# A minibinder against Immunity protein 22

The binder covers a surface of Immunity protein 22, from Flavobacteriaceae, that combines acidic loops, exposed tyrosines and short stretches of helix and strand. The 89-residue starting design meets it with helices 1 and 4. All structures and binding outcomes here come from computation, not from experiment.

Target sequence (possibly one domain of the protein): MTTKKIICVWIGTYNSEKEFYQEYLKFDYENEDEPTSQFGKDVELEYYDEDYIESWWFKKLEINNIIQNQDVLPDSQYFFEELISELKKRDLNALNFITFLFGEIGTYETNEMLFEYSGMRSTEKPVEFIFKKEYELL

Starting binder sequence: SPAREFIKRVKRELLDELMALSEKNGGKVNEAIFDQAMDKIAAFADEALREALKKVLLKLDEDGKGVDLYKVEQMIKPHLRRFADEQNR

Modelled complex:
């Protein structure tokens, strides 16, 4: 059985580190209709597994800070070079965070909707979808 | 999945202990509080995982006064996931 994995990446601006982690990324499980976080609403995901999201907030988003953290990012050897190439195309000066959301299909399934995800329809959000790659572990 | 269950269990147990222990330190987690929490949780008997997480904590603790719990929670997730993935190989 072959496990297919996926990574989706967004970048954005959020003024407060504390509120980013404690409010922007926080699920509202009391809301039965849409328990997803405000991040989820902004990127148009009604649900995702909170254990498979990695979000890094910086005072200023810089490629060197992202590179310095490559070793703690799961599966990074399968996508990181391409991700850095994509980031180099952009002006990151006004940005504060980068968020990684992982999914897989195979023996276990999580965040499988990412395989069909193509980004947000709305462009009025403080977040941009910049990268998607499917991969398999060797 | 086993990895998902491990991450959820360890996160709940660790964060509960860190929250309780950090209350008297203004909600901040220092090295001593971290060590106390890790000693109570069987999952952290693995020295490599414990060392990796402690290294992250010490790197974040710029002034020696401890690290806010919300920051600790976000920074330990990739290490827990990596450890769980390695155990399931």
């Amino acid at each position: 059985m072959t496990t297919k994995k996926i990574i989706c990446v967004w970048i954005g601006t959020y003024n407060s580190e504390k509120e980013f982690y404690q409010e922007y990324l926080k699920f509202d499980y009391e809301n039965e209709d849409e328990p997803t976080s405000q991040f989820g609403k902004d990127v148009e995901l009604e649900y995702y597994d909170e254990d498979y999201i990695e979000s890094w907030w910086f005072k200023k988003l810089e490629i060197n800070n992202i590179i310095q953290n490559q070793d703690v990012l799961p599966d990074s050897q399968y996508f990181f070079e391409e991700l850095i190439s994509e980031l180099k195309k952009r002006d990151l000066n006004a940005l504060n965070f980068i968020t990684f959301l992982f999914g897989e299909i195979g023996t276990y399934e999580t965040n499988e909707m990412l395989f069909e995800y193509s980004g947000m329809r709305s462009t009025e959000k403080p977040v941009e979808f910049i990268f998607k790659k499917e991969y398999e572990l060797l | 999945s086993p990895a998902r269950e491990f991450i959820k269990r360890v996160k709940r147990e660790l964060l509960d202990e860190l929250m309780a222990l950090s209350e008297k330190n203004g909600g901040k987690v220092n090295e001593a509080i971290f060590d106390q929490a890790m000693d109570k949780i069987a999952a952290f008997a693995d020295e490599a995982l414990r060392e990796a997480l402690k290294k992250v904590l010490l790197k974040l603790d710029e002034d020696g006064k401890g690290v806010d719990l919300y920051k600790v929670e976000q920074m330990i997730k990739p290490h827990l996931r990596r450890f769980a993935d390695e155990q399931n190989r």

Each mutant is made from, and compared with, the best design so far, called the working design. Replacements are always in the binder.

## The contact faces of helices 1 and 4

The first mutant is R4E+K71Y+R81E. Binder R4 pairs with target D49, lies against Y52 and hydrogen-bonds to the E109 backbone. Binder K71 pairs with target E17, while R81 rests on Y52, P74 and F102, near K5. The variant is predicted to be a severely compromised binder, with no reliable pose. Shedding so much positive charge against an acidic surface may be responsible, but no single replacement can be blamed.

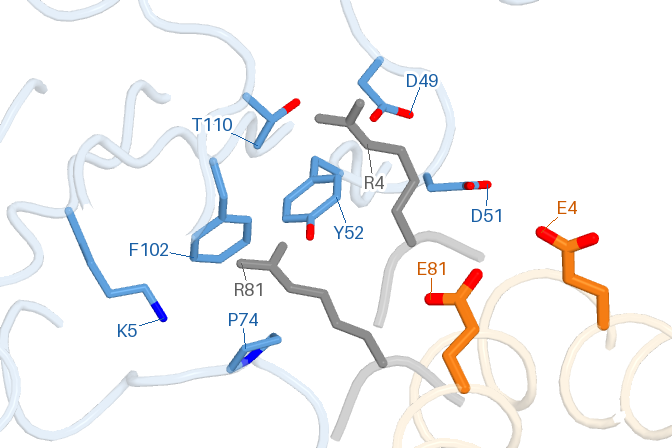
R81E and R4E near target D49, D51, Y52 and F102, with old side chains gray, new ones orange and target residues blue. Only one of the repeated predictions is pictured each time, with dashes for its possible hydrogen bonds; the text counts only contacts that most of the models share.

Y70N+Q74M+H79F alters helix 4, where Y70 lies across target E17, K18, Y21 and Q22, Q74 touches target Y21, and H79 touches target V72. Versus the working design, this mutant is probably much the weaker binder. Its placement is uncertain. Losing the broad tyrosine ring is one possible cause, though the replacements cannot be separated.

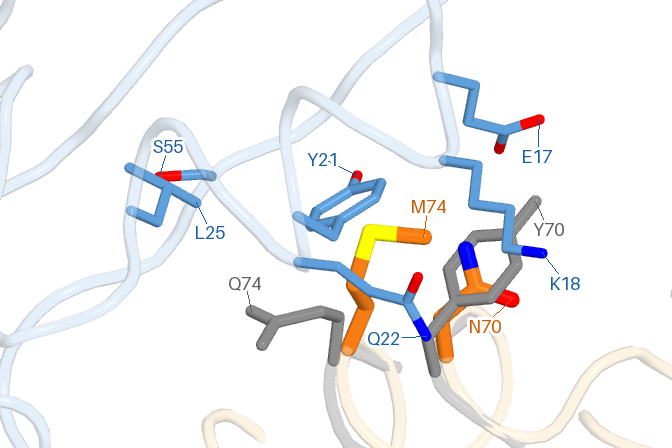
Y70N and Q74M, laid onto the earlier pose, near target E17, K18, Y21 and Q22.

P78V replaces a helix 4 proline that sits against target E54 and P74. Next to the working design, the mutant is predicted to bind worse, and it finds no dependable pose. Proline may supply a compact fit or a local helix shape that branched valine cannot reproduce.

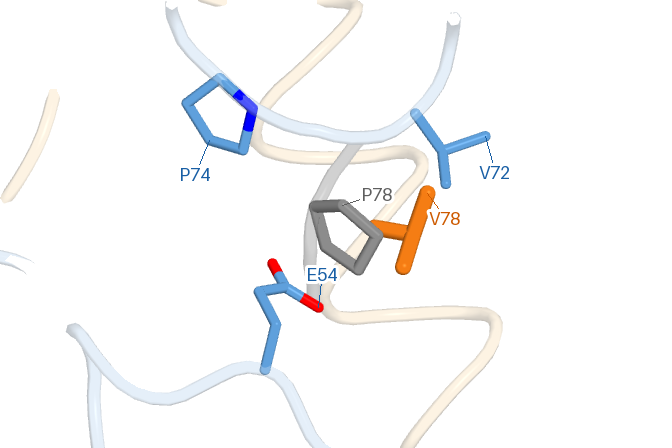
P78V with target E54, V72 and P74.

R82K changes an arginine that hydrogen-bonds to the backbone of target D71. The computed effect on binding is neutral. Lysine only grazes D71, which suggests that this hydrogen bond is dispensable, at least while the positive charge remains.

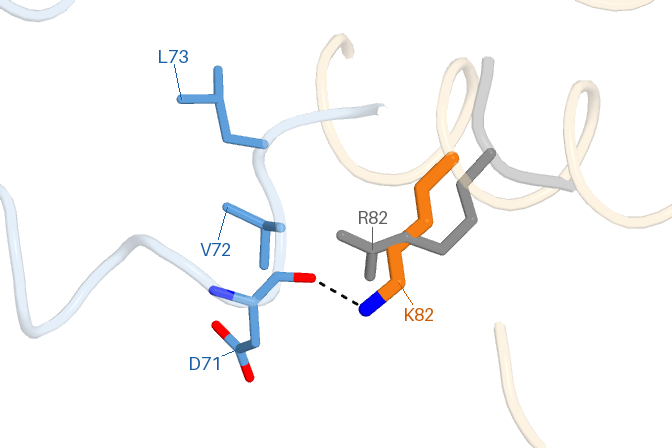
R82K with target D71, V72 and L73.

The binder is next changed by A3V+I7N+Q74L. In helix 1, A3 has no lasting contact and I7 leans on target D51; in helix 4, Q74 meets target Y21. What follows for predicted binding is a large impairment, without a credible pose. The loss of nonpolar packing at position 7 or of polarity at 74 could contribute, but neither is isolated.

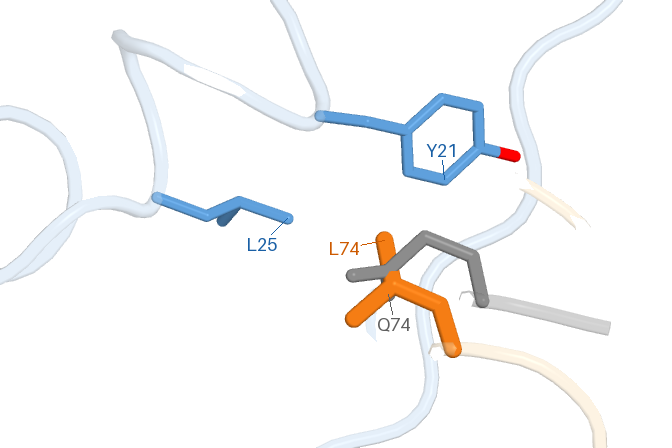
Q74L with target Y21 and L25.

Y70R exchanges the ring that covers target E17, K18, Y21 and Q22 for a flexible cation. Predicted engagement of the target wanes sharply, and no clear pose emerges. Together with the earlier mutant carrying asparagine here, this suggests that the target's helical patch needs a broad aromatic face. Arginine might also be repelled by K18.

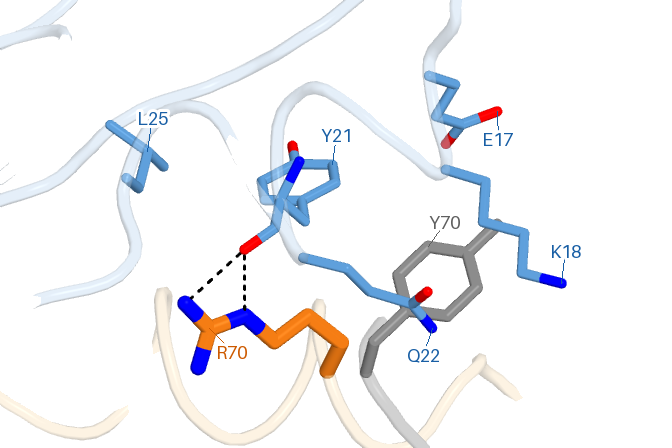
Y70R with target E17, K18, Y21 and Q22.

R4D puts a short acid in place of the arginine that reaches target D49, Y52 and E109. In the models, the variant is about equivalent to the working design. D4 has no stable contact and the binder shifts: its K55, V56 and K59 now meet target V72, while R81 leaves target F102. The new contacts may offset the losses, so an acid at position 4 need not explain the first mutant's outcome. The starting design is retained.

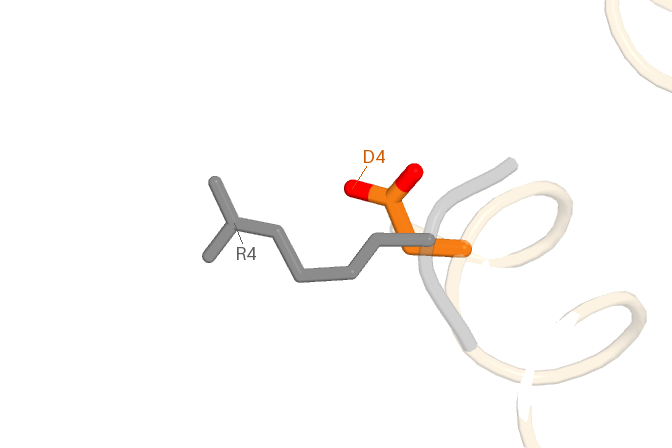
R4D, with the old binder laid onto the new pose and no target residue near enough to draw.

## The binder's body and helix 1

M38L lies in helix 2, where methionine makes no sustained contact with the target. Versus the working design, this mutant is probably the stronger binder, and M38L is carried forward. Leucine also stays off the target, and binder H79 loses its contact with target V72. The contacts do not explain the gain; better packing within the binder is one possibility.

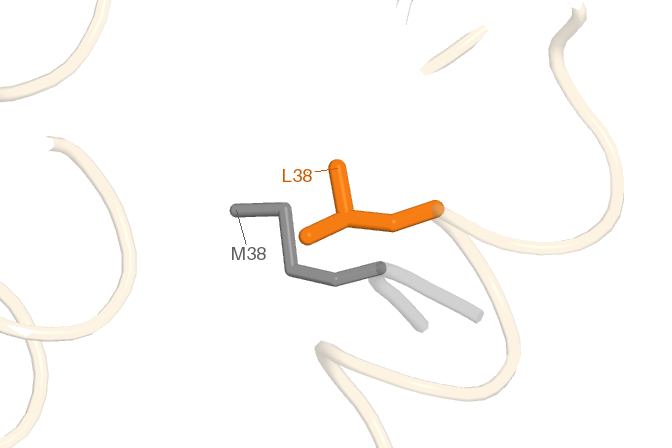
M38L, with no target residue near enough to draw.

E62K reverses the charge of a loop residue with no regular target partner. Next to the working design, the mutant is expected to bind far worse, and its pose is unresolved. No lost interface contact at this position accounts for that, but it shows that extra positive charge is not automatically favored against an acidic surface.

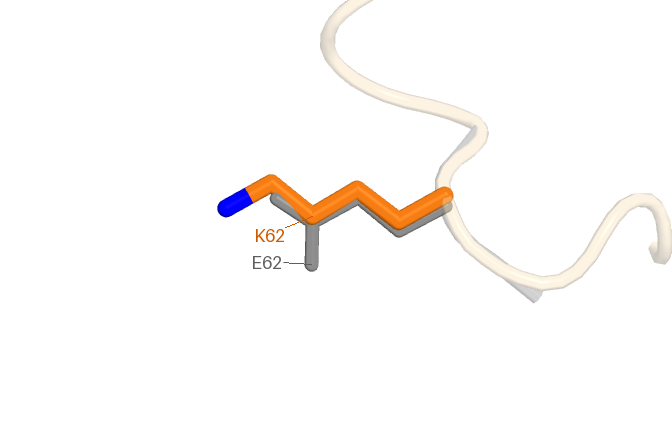
E62K, laid onto the earlier pose, with no target residue near enough to draw.

K8Y replaces a helix 1 lysine that, in the working design, forms salt bridges with target D49 and D51. The predicted effect is strongly detrimental. Tyrosine finds no steady partner, and binder R4, K77 and P78 lose contacts with target Y52, I53 and V72, respectively. Binder K55, V56 and K59 pick up target D71, V72 and Q68, evidently without compensating. The lysine's charge probably helps hold helix 1 on the acidic loop.

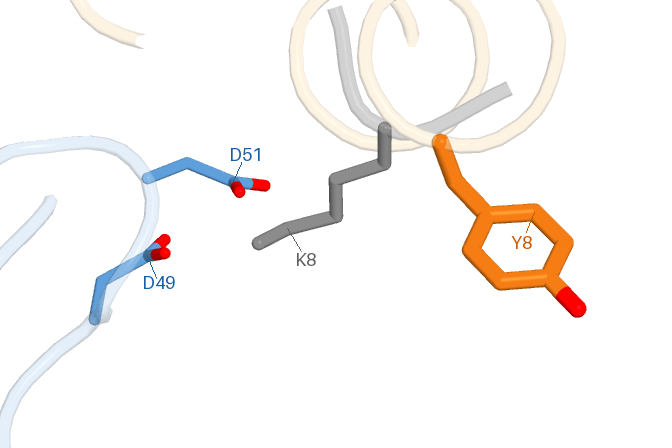
K8Y with target D49 and D51.

E13A trims a helix 1 glutamate that has no persistent target contact. What follows for modelled binding is impairment. Alanine makes no contact either, but the pose moves. Binder K59 reaches target Q68 and D71, and binder D85 approaches the like charge of target E104, while binder P2, P78 and R81 slip off target Y108, V72 and P74. E13 may support the binding geometry indirectly.

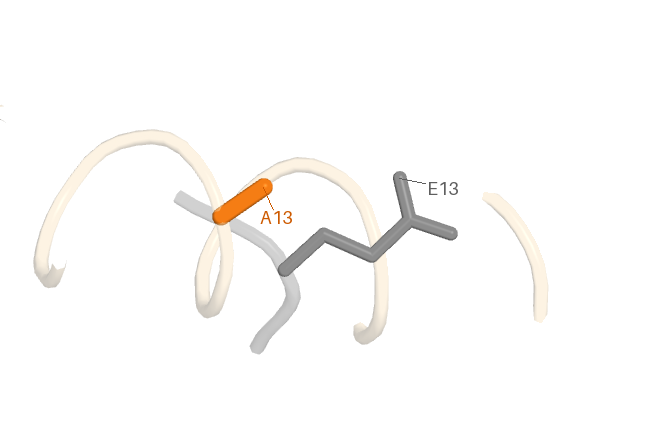
E13A, with no target residue near enough to draw.

P2M changes the proline that rests on target Y108 at the start of helix 1. Predicted engagement drops steeply, leaving no trustworthy pose. Proline rings stack well on aromatic rings and suit the first turn of a helix, and flexible methionine probably fills neither role as well.

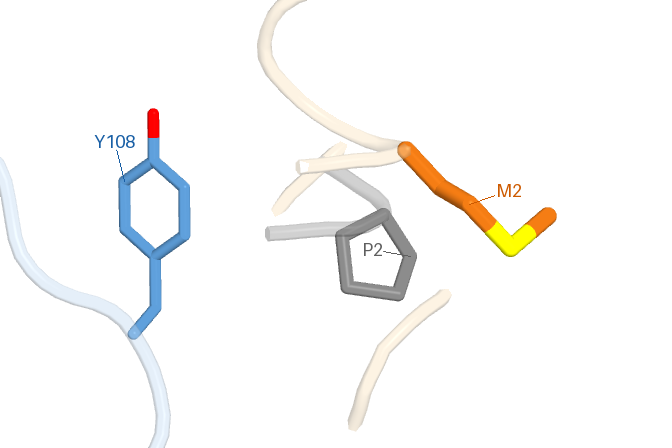
P2M with target Y108.

## Helix 4 and its surroundings

Q74V places a branched nonpolar residue where glutamine touches target Y21. The variant is predicted to be a compromised binder. Valine still meets Y21, and binder K71 and H79 gain packing on target E17 and V72, but P78 and R82 lose their contacts with V72. Valine's poor fit to helical structure, or its lack of a polar tip, may unsettle helix 4.

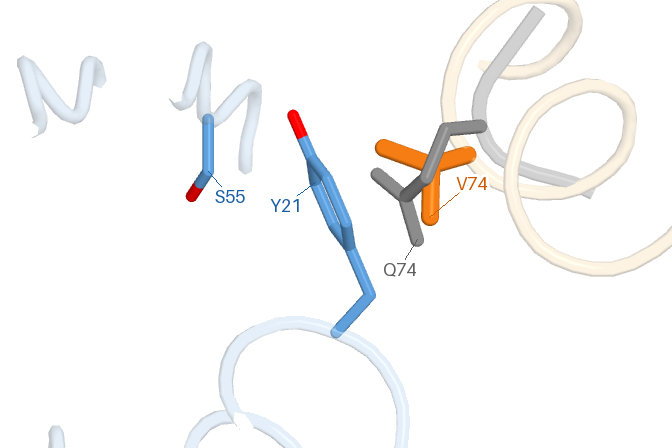
Q74V with target Y21 and S55.

D68E lengthens an acidic residue in the loop before helix 4, where aspartate has no steady partner. Versus the working design, the mutant is probably an equally good binder, and it is not kept. The longer side chain forms a salt bridge with target K18, but such a pair may gain little if it competes with water.

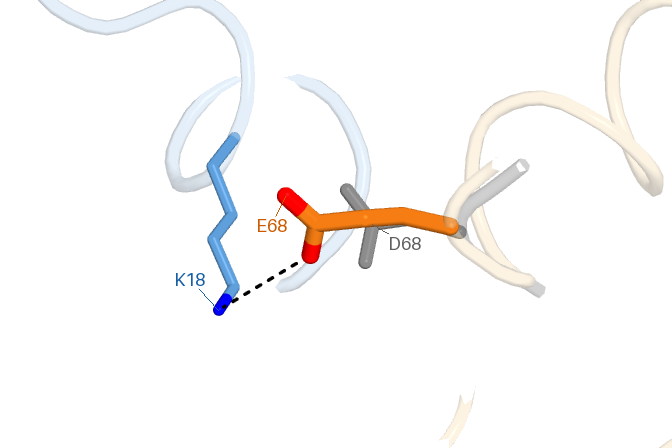
D68E with target K18.

A3P+D68E+Q74E combines that replacement with others at A3, which now brushes target Y52, and at Q74, which rests on target Y21. Next to the working design, this mutant is predicted to bind better, and all three replacements are carried forward. P3 packs against target Y108, E68 pairs with target K18, E74 stays on Y21, and binder R4 adds a contact with target T110. Since D68E alone is neutral, the gain presumably involves A3P, Q74E or the combination.

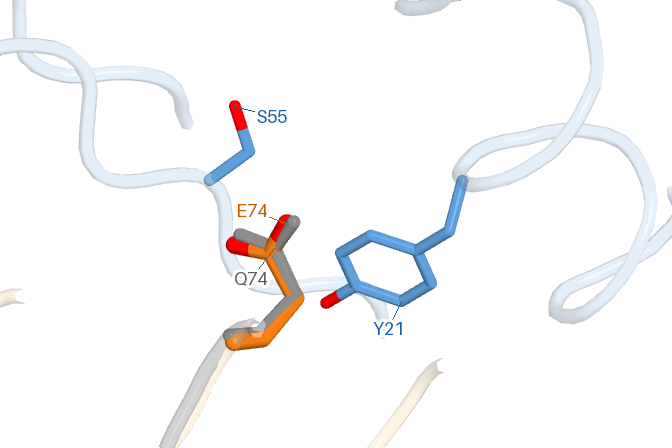
Q74E with target Y21 and S55.

N88S shortens a residue at the end of helix 4 that only skims target Y108. The computed effect is neutral, so asparagine stays. Serine skims Y108 too, and binder R82 loses a hydrogen bond to the target L73 backbone. This edge of the interface appears to accept either small polar residue.

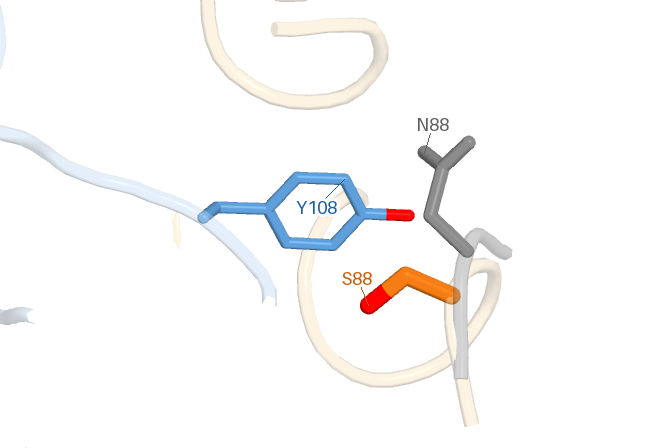
N88S with target Y108.

V56A reduces a helix 3 side chain that has no consistent target contact in the working design. What follows for predicted binding is enhancement, and V56A is carried forward. Alanine stays clear of the target. Binder D85 gains a salt bridge with target K5, although it also nears E104, and binder K8 loses its bridge to target D49. Alanine's preference for helices may help, but these mixed changes do not settle the cause.

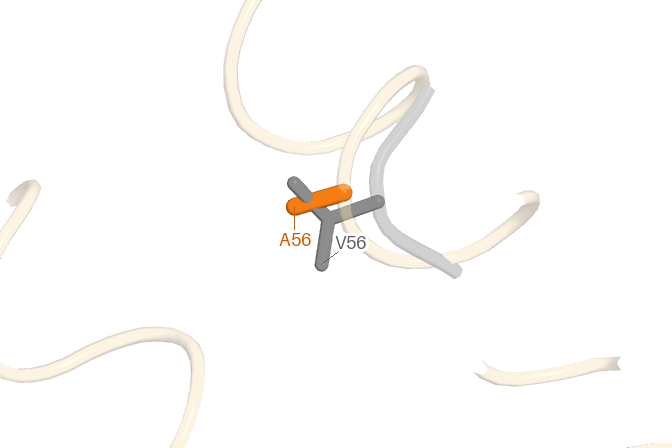
V56A, with no target residue near enough to draw.

E74W puts a large aromatic side chain where glutamate lies on target Y21. Engagement of the target is predicted to wane. Tryptophan spreads over target Y21, L25, I53, E54 and S55, and binder K8 regains target D49. However, binder R81 loses its salt bridge with target E54, and R82 its hydrogen bond to the L73 backbone. The added bulk probably disturbs polar contacts farther along helix 4, outweighing the wider packing.

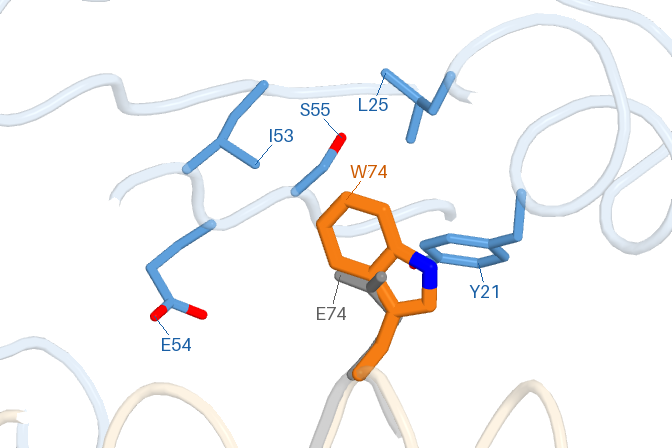
E74W with target Y21, L25, I53, E54 and S55.

## The preferred interface

The best design overall carries A3P+M38L+V56A+D68E+Q74E. It is predicted to bind far better than the starting design, with a confidently modelled interface.

Final binder sequence: SPPREFIKRVKRELLDELMALSEKNGGKVNEAIFDQALDKIAAFADEALREALKKALLKLDEDGKGVELYKVEEMIKPHLRRFADEQNR

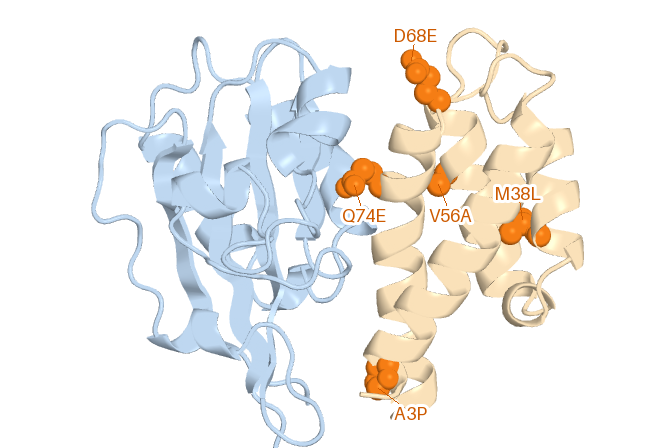
The final complex, with the target pale blue, the binder pale orange and side chains that differ from the start as orange spheres.

On helix 1, the predictions favor proline at position 2 against target Y108, joined by P3 in the best design, and a positive side chain at 8 facing target D51. Binder I7 and K11 also meet that acidic loop, though neither is tested alone. R4 is well connected, but can be replaced at no evident cost when the pose shifts.

On helix 4, they favor tyrosine at 70 over target K18, Y21 and Q22, proline at 78 against target E54, V72 and P74, and a medium-sized polar residue, glutamine or glutamate, at 74. Binder K71, R81 and D85 complement target E17, E54 and K5, and K77 bonds to the target backbone, although their individual contributions are unknown. Positions 68, 82 and 88 tolerate conservative replacements.

Away from the interface, the models prefer L38 and A56 and disfavor E13A and E62K. They also argue against removing several positive charges at once, giving up P2, K8, Y70 or P78, and placing valine or tryptophan at 74, even where a replacement adds contacts.